Mutating a nanobody against an archaeal HNH endonuclease

The target is an HNH endonuclease from Archaea, possibly a single domain of it: MSISLKQLEKAIKKSYCRESCHYKFLWDDKSLPDSAGHCRVVSLIVNDYFGGDILYSNVKGNPKWDHYWNRLDNGKEVDFTMDQFPKNVKFVKFKIISRKDVLSSKRTQKGYRILKKRLFKIL

The starting binder is a nanobody, numbered sequentially along its chain: QVQLVETGGGLVQAGGSLRLSCATSGFTFSLYSVGWYRQAPGKERELVASISFNLITYYADSVKGRFTISRDNAKNTISLEMNSLKPDDTAVYYCNIRRPSGGDDGNWGQGTQVTVSS

Folding the sequences together gives this model.
């Protein structure tokens, strides 16, 4: 695949849907951006195209509010779902997490399959 | 310890108004999107209104134009102004935070009863 990060981000934003969202109720709440509930699936897709590490953390003071993003082999961090957070958000120290662990839930597996299929139709 | 305490419910005649309030503590309130939910007997809890950290609002169709959600980040409170109340609005009302990565199984309070008589 020979696409830029910018092209991938644009295509991902066009691919979001209710069925790819981790929880349907997040999608139905239109006060939230479309990226809400997509950080796991987006991290897998960025990893598909650009490799590198998948990073995992939680919002500081809220261990149930987790977040996933990417670090490319050149050290660049990529986070296409950051718009779900206010600018002053703070995270605990991140960990590297395997694709297997991100895909451990059926909810993530389904969302990944759906968003990946929709993305291929656009690209 | 996340705490959410709902107040302001009561008995009101159809066409009347109520203002609900939700006091929050135990978390950094300004980071969260927050919402009001209601549950009538025998029904599932439903989202009535929400307001994001960016102040973007959402209303269920059944309450749009009649209810107004607001938040006060300095006081860590959420409010729901309810006008033109109908008997169908009768329910226990709850506030809660919304986590994009988590479920809705957070720390629910006891709620506040709203009863609208015909």
């Amino acid at each position: 695949m020979s696409i830029s990060l910018k092209q991938l981000e644009k295509a991902i934003k066009k691919s979001y849907c209710r069925e790819s969202c981790h929880y349907k109720f997040l999608w139905d709440d239109k006060s939230l951006p479309d990226s809400a509930g997509h950080c796991r699936v987006v991290s897998l897709i960025v990893n598909d195209y650009f490799g590198g590490d998948i990073l995992y953390s939680n919002v500081k003071g809220n261990p149930k509010w987790d977040h996933y993003w990417n670090r490319l082999d050149n050290g660049k961090e990529v986070d296409f779902t950051m718009d779900q957070f206010p600018k002053n958000v703070k995270f605990v120290k991140f960990k590297i997490i395997s694709r297997k662990d991100v895909l451990s839930s059926k909810r993530t597996q389904k969302g990944y399959r759906i968003l990946k299929k929709r993305l291929f139709k656009i690209l | 310890q996340v705490q959410l305490v709902e107040t302001g419910g009561g008995l009101v005649q159809a066409g009347g108004s109520l203002r609900l309030s939700c006091a929050t503590s135990g978390f950094t309130f300004s980071l969260y999107s927050v919402g009001w939910y209601r549950q009538a007997p025998g029904k599932e809890r439903e989202l009535v209104a929400s307001i994001s950290f960016n102040l973007i609002t959402y209303y269920a169709d059944s309450v749009k134009g009649r209810f107004t959600i607001s938040r006060d980040n300095a006081k860590n409170t959420i409010s729901l102004e309810m006008n033109s109340l109908k008997p169908d609005d009768t329910a226990v009302y709850y506030c809660n935070i919304r986590r994009p990565s988590g479920g809705d199984d957070g720390n629910w309070g006891q709620g506040t009863q709203v009863t609208v008589s015909s």

All structures and outcomes here are computational predictions, not measurements.

Q: The binder's Arg98, in CDR3, forms a salt bridge with target Asp29, rests against target Phe25 and hydrogen-bonds to its backbone. With tryptophan in place of Arg98, is binding predicted to be tighter or looser than for the parent, the best design so far?

A: Looser, with no reliable binding pose. Tryptophan is uncharged and rigid, so it probably cannot reproduce arginine's polar contacts.

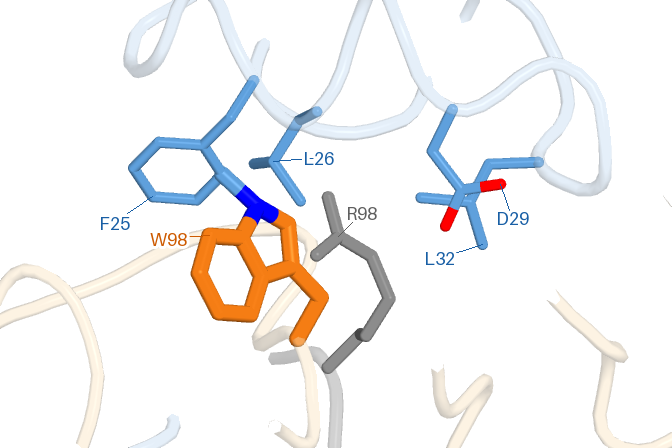
Tryptophan (orange) in place of Arg98 (gray), with target Phe25, Leu26, Asp29 and Leu32 (blue). Throughout, dashed lines are the polar contacts of just the one model drawn; only those that persist from model to model count as bonds in the text.

Q: The binder's Ser52, in CDR2, touches target Ser31. Would asparagine in place of Ser52 change predicted binding?

A: Yes, it becomes far stronger. Asn52 adds a hydrogen bond to the backbone of target Ser31, probably because its amide reaches farther. Binder Ser33 gains hydrogen bonds to target Asp29 and Ser31 and touches Leu32, although binder Arg98 loses its salt bridge and backbone bond. This variant becomes the parent.

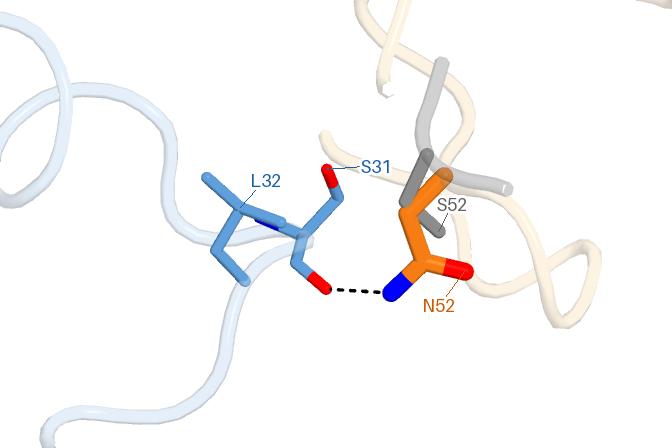
Asparagine in place of Ser52, with target Ser31 and Leu32.

Q: Binder Pro100 lies against target Tyr23 and Trp65, while binder Ile51 and Gly102 only graze the target. Is binding expected to be better or worse with glycine in place of Ile51, valine in place of Pro100 and lysine in place of Gly102?

A: Far worse, and no dependable pose emerges. Removing isoleucine may loosen the nanobody's fold, and the other mutations may reshape CDR3, but their effects cannot be separated.

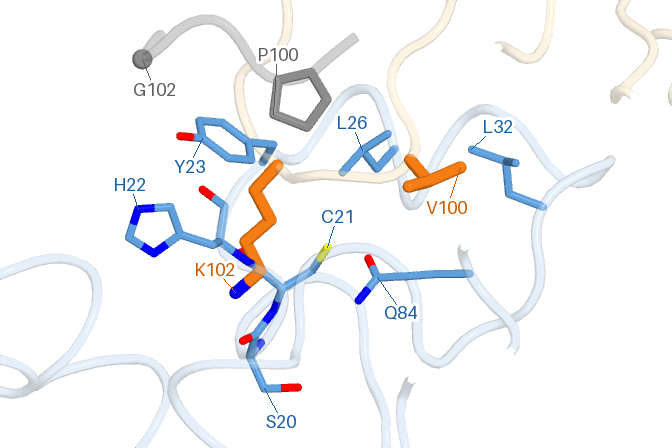
Valine at 100 and lysine at 102, overlaid on the parent's pose near target Tyr23, Leu26 and Gln84.

Q: In the same binder loop, Arg99 brushes target Phe25 and Asn62. Would leucine in place of Arg99, glycine in place of Pro100 and serine in place of Gly102 help or hurt the modelled interaction?

A: Hurt. Ser102 settles against target Lys64, but Leu99 and Gly100 make only glancing contact. Losing proline's packing with little in return may be the cost.

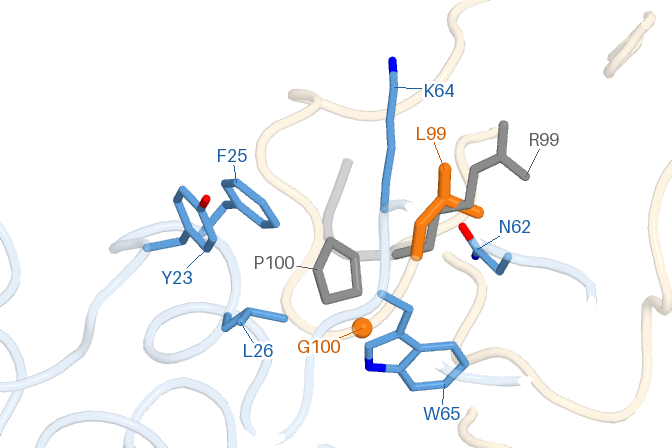
Leucine at 99 and glycine at 100, with target Tyr23, Phe25 and Trp65.

Q: Binder Ser30 grazes target Asn88, binder Tyr32 rests on target Trp65, and binder Tyr58 covers target Lys30 and Ser31. Glutamate in place of Ser30, phenylalanine in place of Tyr32 and tryptophan in place of Tyr58 leave predicted binding about equal: true or false?

A: False; it is far worse, without a credible pose. The larger ring at 58 may fit poorly, though any of the three could contribute.

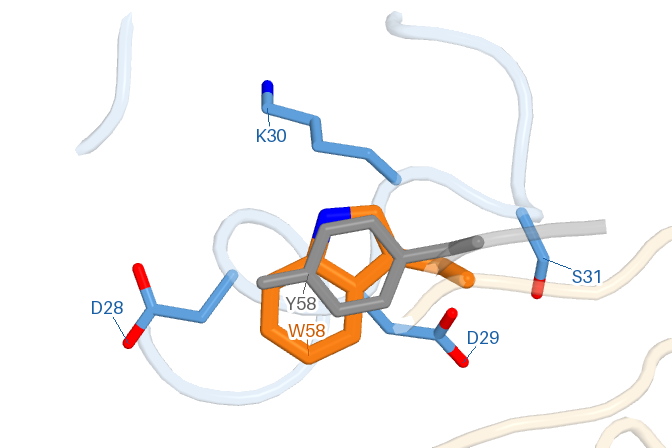
Tryptophan in place of Tyr58, with target Asp28 through Ser31.

Q: Binder Leu31, in CDR1, contacts target Pro86; binder Ser101 skims target Lys64, and Pro100 still meets Tyr23 and Trp65. What is the verdict on methionine in place of Leu31, glycine in place of Pro100 and phenylalanine in place of Ser101: tighter, looser or the same?

A: Tighter, by prediction. Met31 reaches both Pro86 and Val89 on the target. Gly100 and Phe101 hardly make contact, but binder Arg99 now meets target Leu26 and Trp65 and hydrogen-bonds to Gln84. Methionine's reach and a repositioned CDR3 may both matter. All three mutations carry forward.

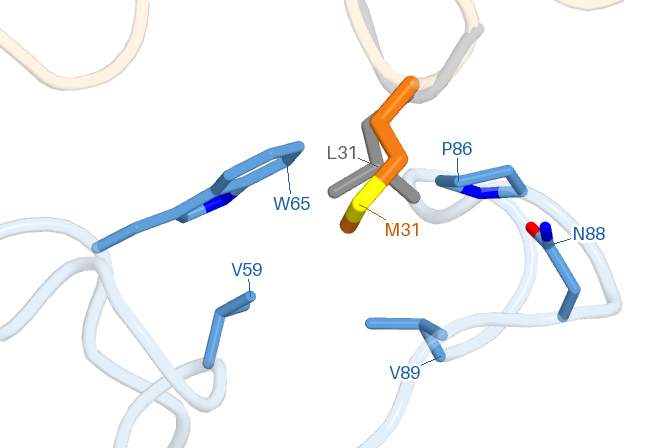
Methionine in place of Leu31, with target Trp65, Pro86 and Val89.

Q: Binder Asn52 hydrogen-bonds to the backbone of target Ser31. With threonine in place of Asn52, is the variant predicted to bind more tightly or more loosely?

A: Far more loosely, with no trustworthy pose. Threonine, like the original serine, is probably too short to make that bond.

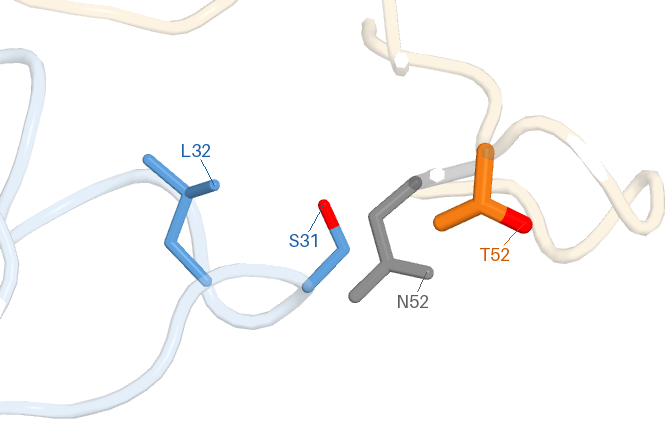
Threonine in place of Asn52, with target Ser31 and Leu32.

Q: Binder Tyr32 rests on target Trp65 and now hydrogen-bonds to target Asn62. Would phenylalanine in place of Tyr32 alter computed binding?

A: Yes, it weakens. The ring still meets Trp65, but the bond to Asn62 disappears, suggesting that the hydroxyl matters.

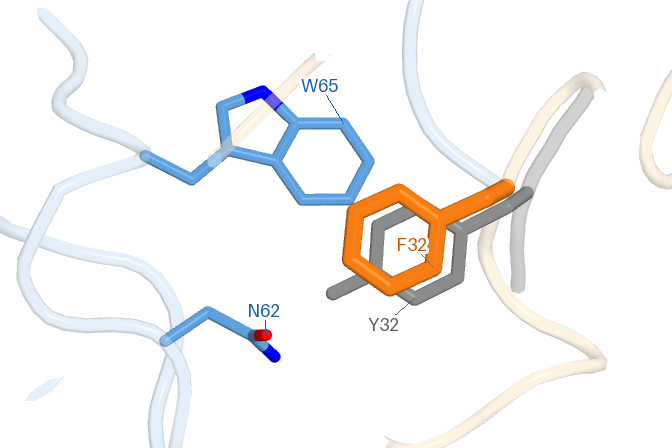
Phenylalanine in place of Tyr32, with target Asn62 and Trp65.

Q: Binder Ser50 hydrogen-bonds to target Asp29 and Ser31, beside Tyr58 on target Lys30 and Ser31. Binder Asp104 touches target Phe25 and pairs with target Arg107. Is binding expected to be better or worse with aspartates in place of Ser50 and Tyr58, and arginine in place of Asp104?

A: Far worse; the pose becomes uncertain. The new aspartates may repel target Asp28 and Asp29, and the charge reversal at 104 would forfeit a salt bridge.

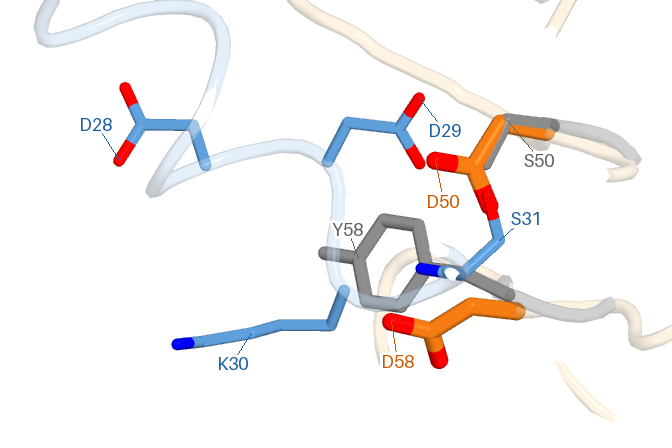
Aspartates at 50 and 58, overlaid on the parent's pose near target Asp28 through Ser31.

Q: Binder Ile56 and Tyr58 both press on target Ser31, while Gly102 grazes target Lys64. Would alanine in place of Ile56, threonine in place of Tyr58 and asparagine in place of Gly102 help or hurt predicted binding?

A: Hurt, greatly, leaving no reliable pose. Two smaller side chains probably uncover the target's Ser31 loop, although Asn102 may share the blame.

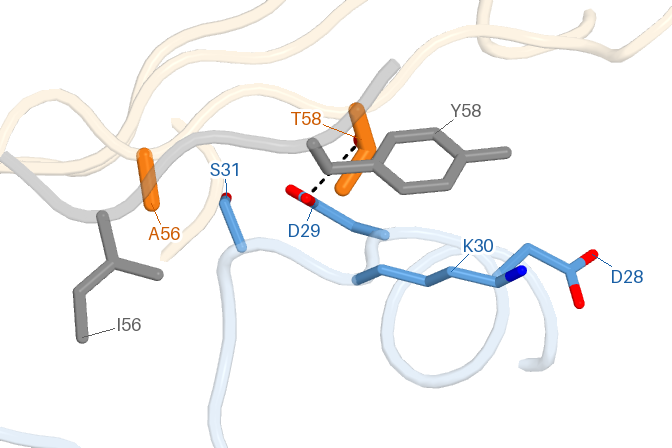
Alanine at 56 and threonine at 58, with target Asp28 through Ser31.

Q: Binder Tyr32 contacts target Asn62 and Trp65. Arginine in place of Tyr32 leaves modelled binding about equal: true or false?

A: False; it is far worse, with no convincing pose. Arginine can donate hydrogen bonds but lacks the aromatic ring. Since phenylalanine costs less, both ring and hydroxyl seem useful.

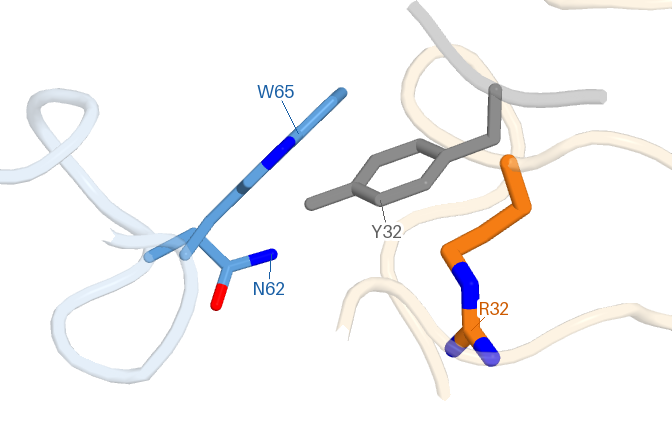
Arginine in place of Tyr32, with target Asn62 and Trp65.

Q: Binder Tyr58 covers target Lys30 and Ser31, Arg98 leans on target Phe25, and Phe101 brushes target Asn62. What is the predicted verdict on isoleucine in place of Tyr58, serine in place of Arg98 and leucine in place of Phe101?

A: Far looser, with the pose unresolved. All three side chains shrink, plausibly costing contact at separate patches.

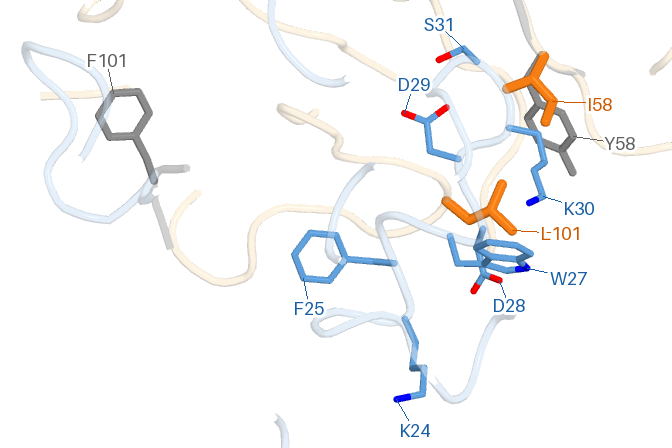
Isoleucine at 58 and leucine at 101, overlaid on the parent's pose near target Phe25, Lys30 and Ser31.

Q: Binder Arg99 contacts target Leu26 and Trp65 and hydrogen-bonds to Gln84. Binder Thr57 skims target Ser31, and Gly106 has no lasting contact. With isoleucine in place of Thr57, leucine in place of Arg99 and threonine in place of Gly106, is predicted binding tighter or looser?

A: Tighter. Leu99 gives up the hydrogen bond but nestles among target Leu26, Leu32 and Trp65, which plausibly suit a nonpolar side chain. The backbone of binder Gly103 bonds to target Tyr23, and binder Asp104 pairs with target Lys64. Ile57 and Thr106 add no direct packing. Leu99 was also in an earlier, losing variant, so its surroundings seem to matter. All three mutations enter the parent.

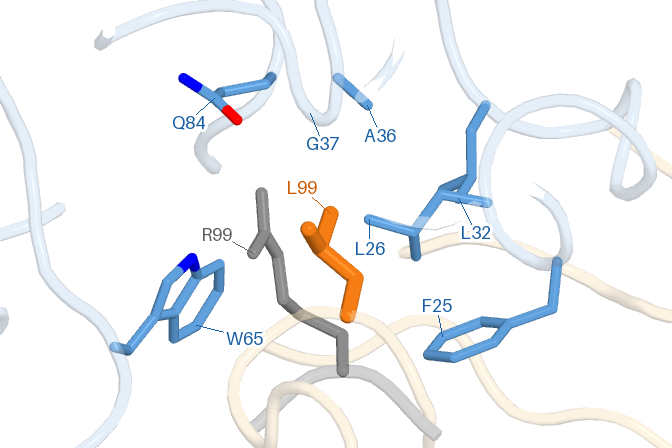
Leucine in place of Arg99, with target Leu26, Leu32 and Trp65.

Q: Binder Phe53 spans target Gln84, Phe85 and Pro86, the Gly100 backbone bonds to target Asn62, and Ile57 skims target Ser31. Would histidine in place of Phe53, threonine in place of Ile57 and serine in place of Gly100 change predicted binding?

A: Yes, it becomes far weaker. His53 misses Gln84, Ser100 loses the backbone bond, and binder Leu99 leaves its nonpolar cluster for target Asp29. CDR3 may need glycine's flexibility, though no mutation is tested alone.

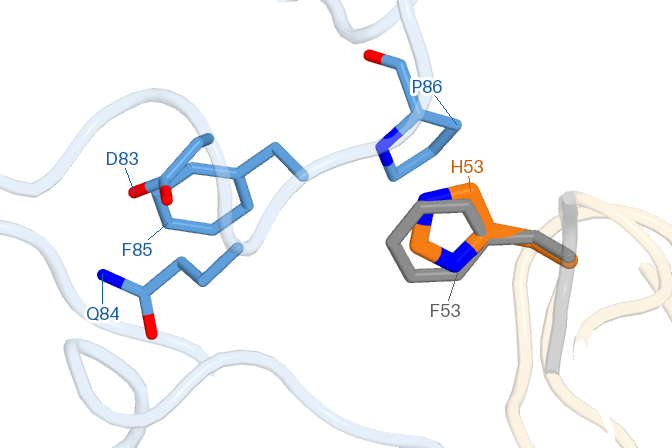
Histidine in place of Phe53, with target Gln84, Phe85 and Pro86.

Q: Binder Ile56 presses on target Ser31, which Ile57 only skims, and Gly102 grazes target Tyr23 and Phe25. Is binding expected to be better or worse with valine in place of Ile56, threonine in place of Ile57 and serine in place of Gly102?

A: Worse. Val56 keeps its contact and Ser102 meets Tyr23, but binder Asp104 loses its salt bridge to target Lys64, perhaps through a shift in CDR3.

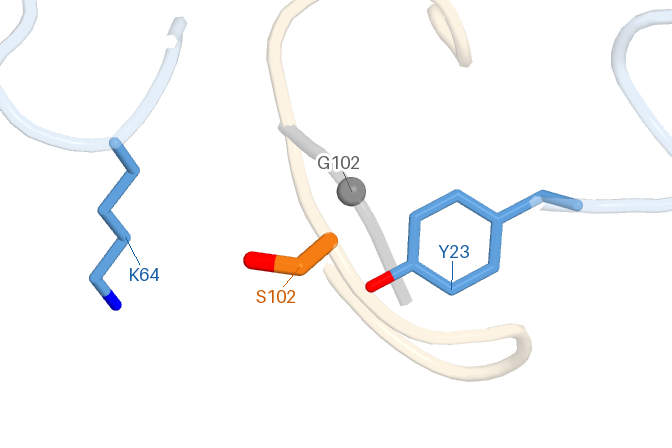
Serine in place of Gly102, with target Tyr23 and Lys64.

Q: Binder Asn52 bonds to the target's Ser31 backbone, while Phe101 and Gly102 touch the target only lightly. Would serine in place of Asn52, alanine in place of Phe101 and serine in place of Gly102 help or hurt the computed interaction?

A: Hurt, greatly. Ser52 loses the bond, and binder Leu99 loses its packing. New contacts from Ser102 to target Tyr23 and Lys64, and from binder Arg98 to target Leu26 and Leu32, apparently cannot compensate.

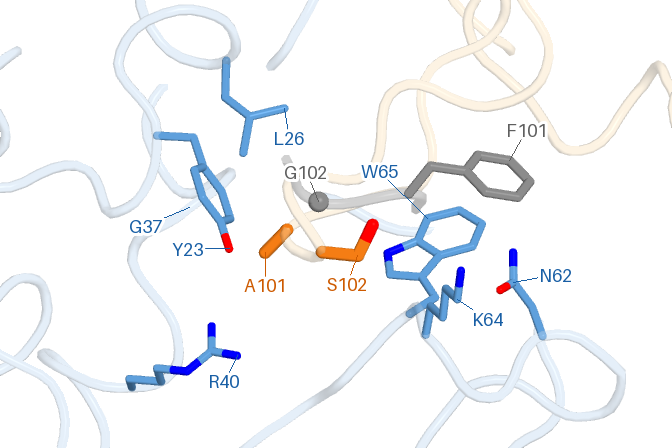
Alanine at 101 and serine at 102, with target Tyr23, Lys64 and Trp65.

Q: Binder Met31 contacts target Pro86 and Val89; Ile57 and Phe101 remain peripheral. Leucine in place of Met31, threonine in place of Ile57 and serine in place of Phe101 leave predicted binding about equal: true or false?

A: False; it is far worse. Leu31 trades target Val89 for Trp65, and CDR3 loses its links to target Leu26, Asn62 and Lys64. Phe101 may shape the loop despite its scant contact, but these three reversions cannot be disentangled.

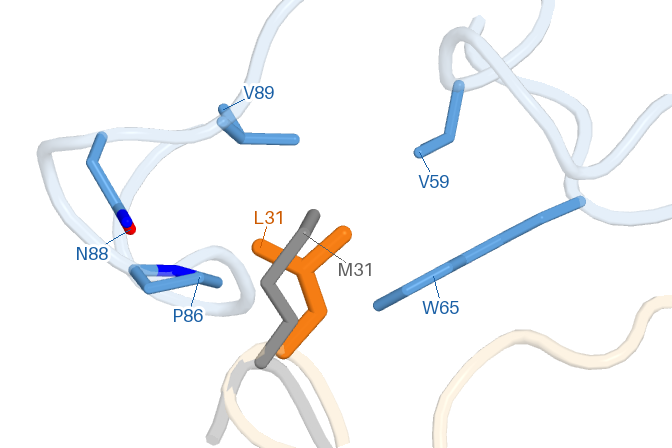
Leucine in place of Met31, with target Trp65, Pro86 and Val89.

Q: Binder Tyr58 lies across target Lys30 and Ser31. What is the verdict on leucine in place of Tyr58: tighter, looser or the same?

A: Far looser, by prediction, with no dependable pose. This lone mutation suggests that hydrophobicity is not enough. The variant containing tryptophan also loses, so tyrosine's particular shape or hydroxyl may matter.

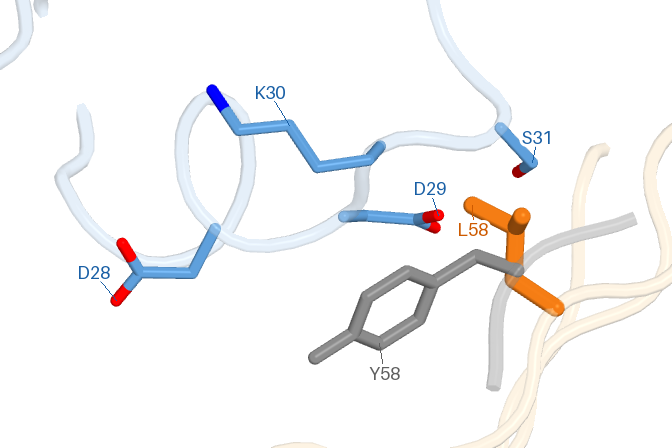
Leucine in place of Tyr58, with target Asp28 through Ser31.

The best design carries Met31, Asn52, Ile57, Leu99, Gly100, Phe101 and Thr106, and is predicted to bind far better than the start, with a confidently modelled interface: QVQLVETGGGLVQAGGSLRLSCATSGFTFSMYSVGWYRQAPGKERELVASINFNLIIYYADSVKGRFTISRDNAKNTISLEMNSLKPDDTAVYYCNIRLGFGGDDTNWGQGTQVTVSS

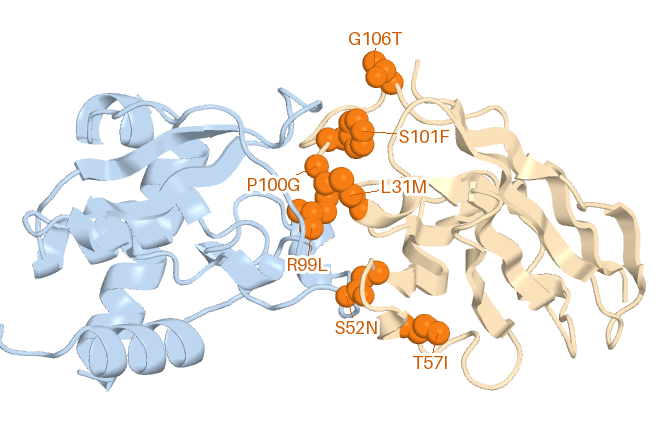
The final complex, with the target pale blue, the binder pale orange and the mutated side chains as orange spheres.

Against the target's Asp29 to Ser31 loop, the predictions favor a binder with hydrogen bonds from Ser50 and Asn52, and packing from Leu47, Ile56 and Tyr58. They also favor tyrosine at binder position 32, bridging target Asn62 and Trp65, and a long side chain such as Arg98 beside target Phe25. Single mutations support Asn52, Tyr58, Tyr32 and, in the starting design, Arg98.

Less certainly, because the evidence comes from combined mutations, they favor nonpolar Met31 and Phe53 around target Pro86, Leu99 among target Leu26, Leu32 and Trp65, glycines at binder positions 100 and 102, and acidic Asp104 facing target Lys64. They disfavor shortening Asn52, replacing either interface tyrosine and, probably, placing negative charge near target Asp29.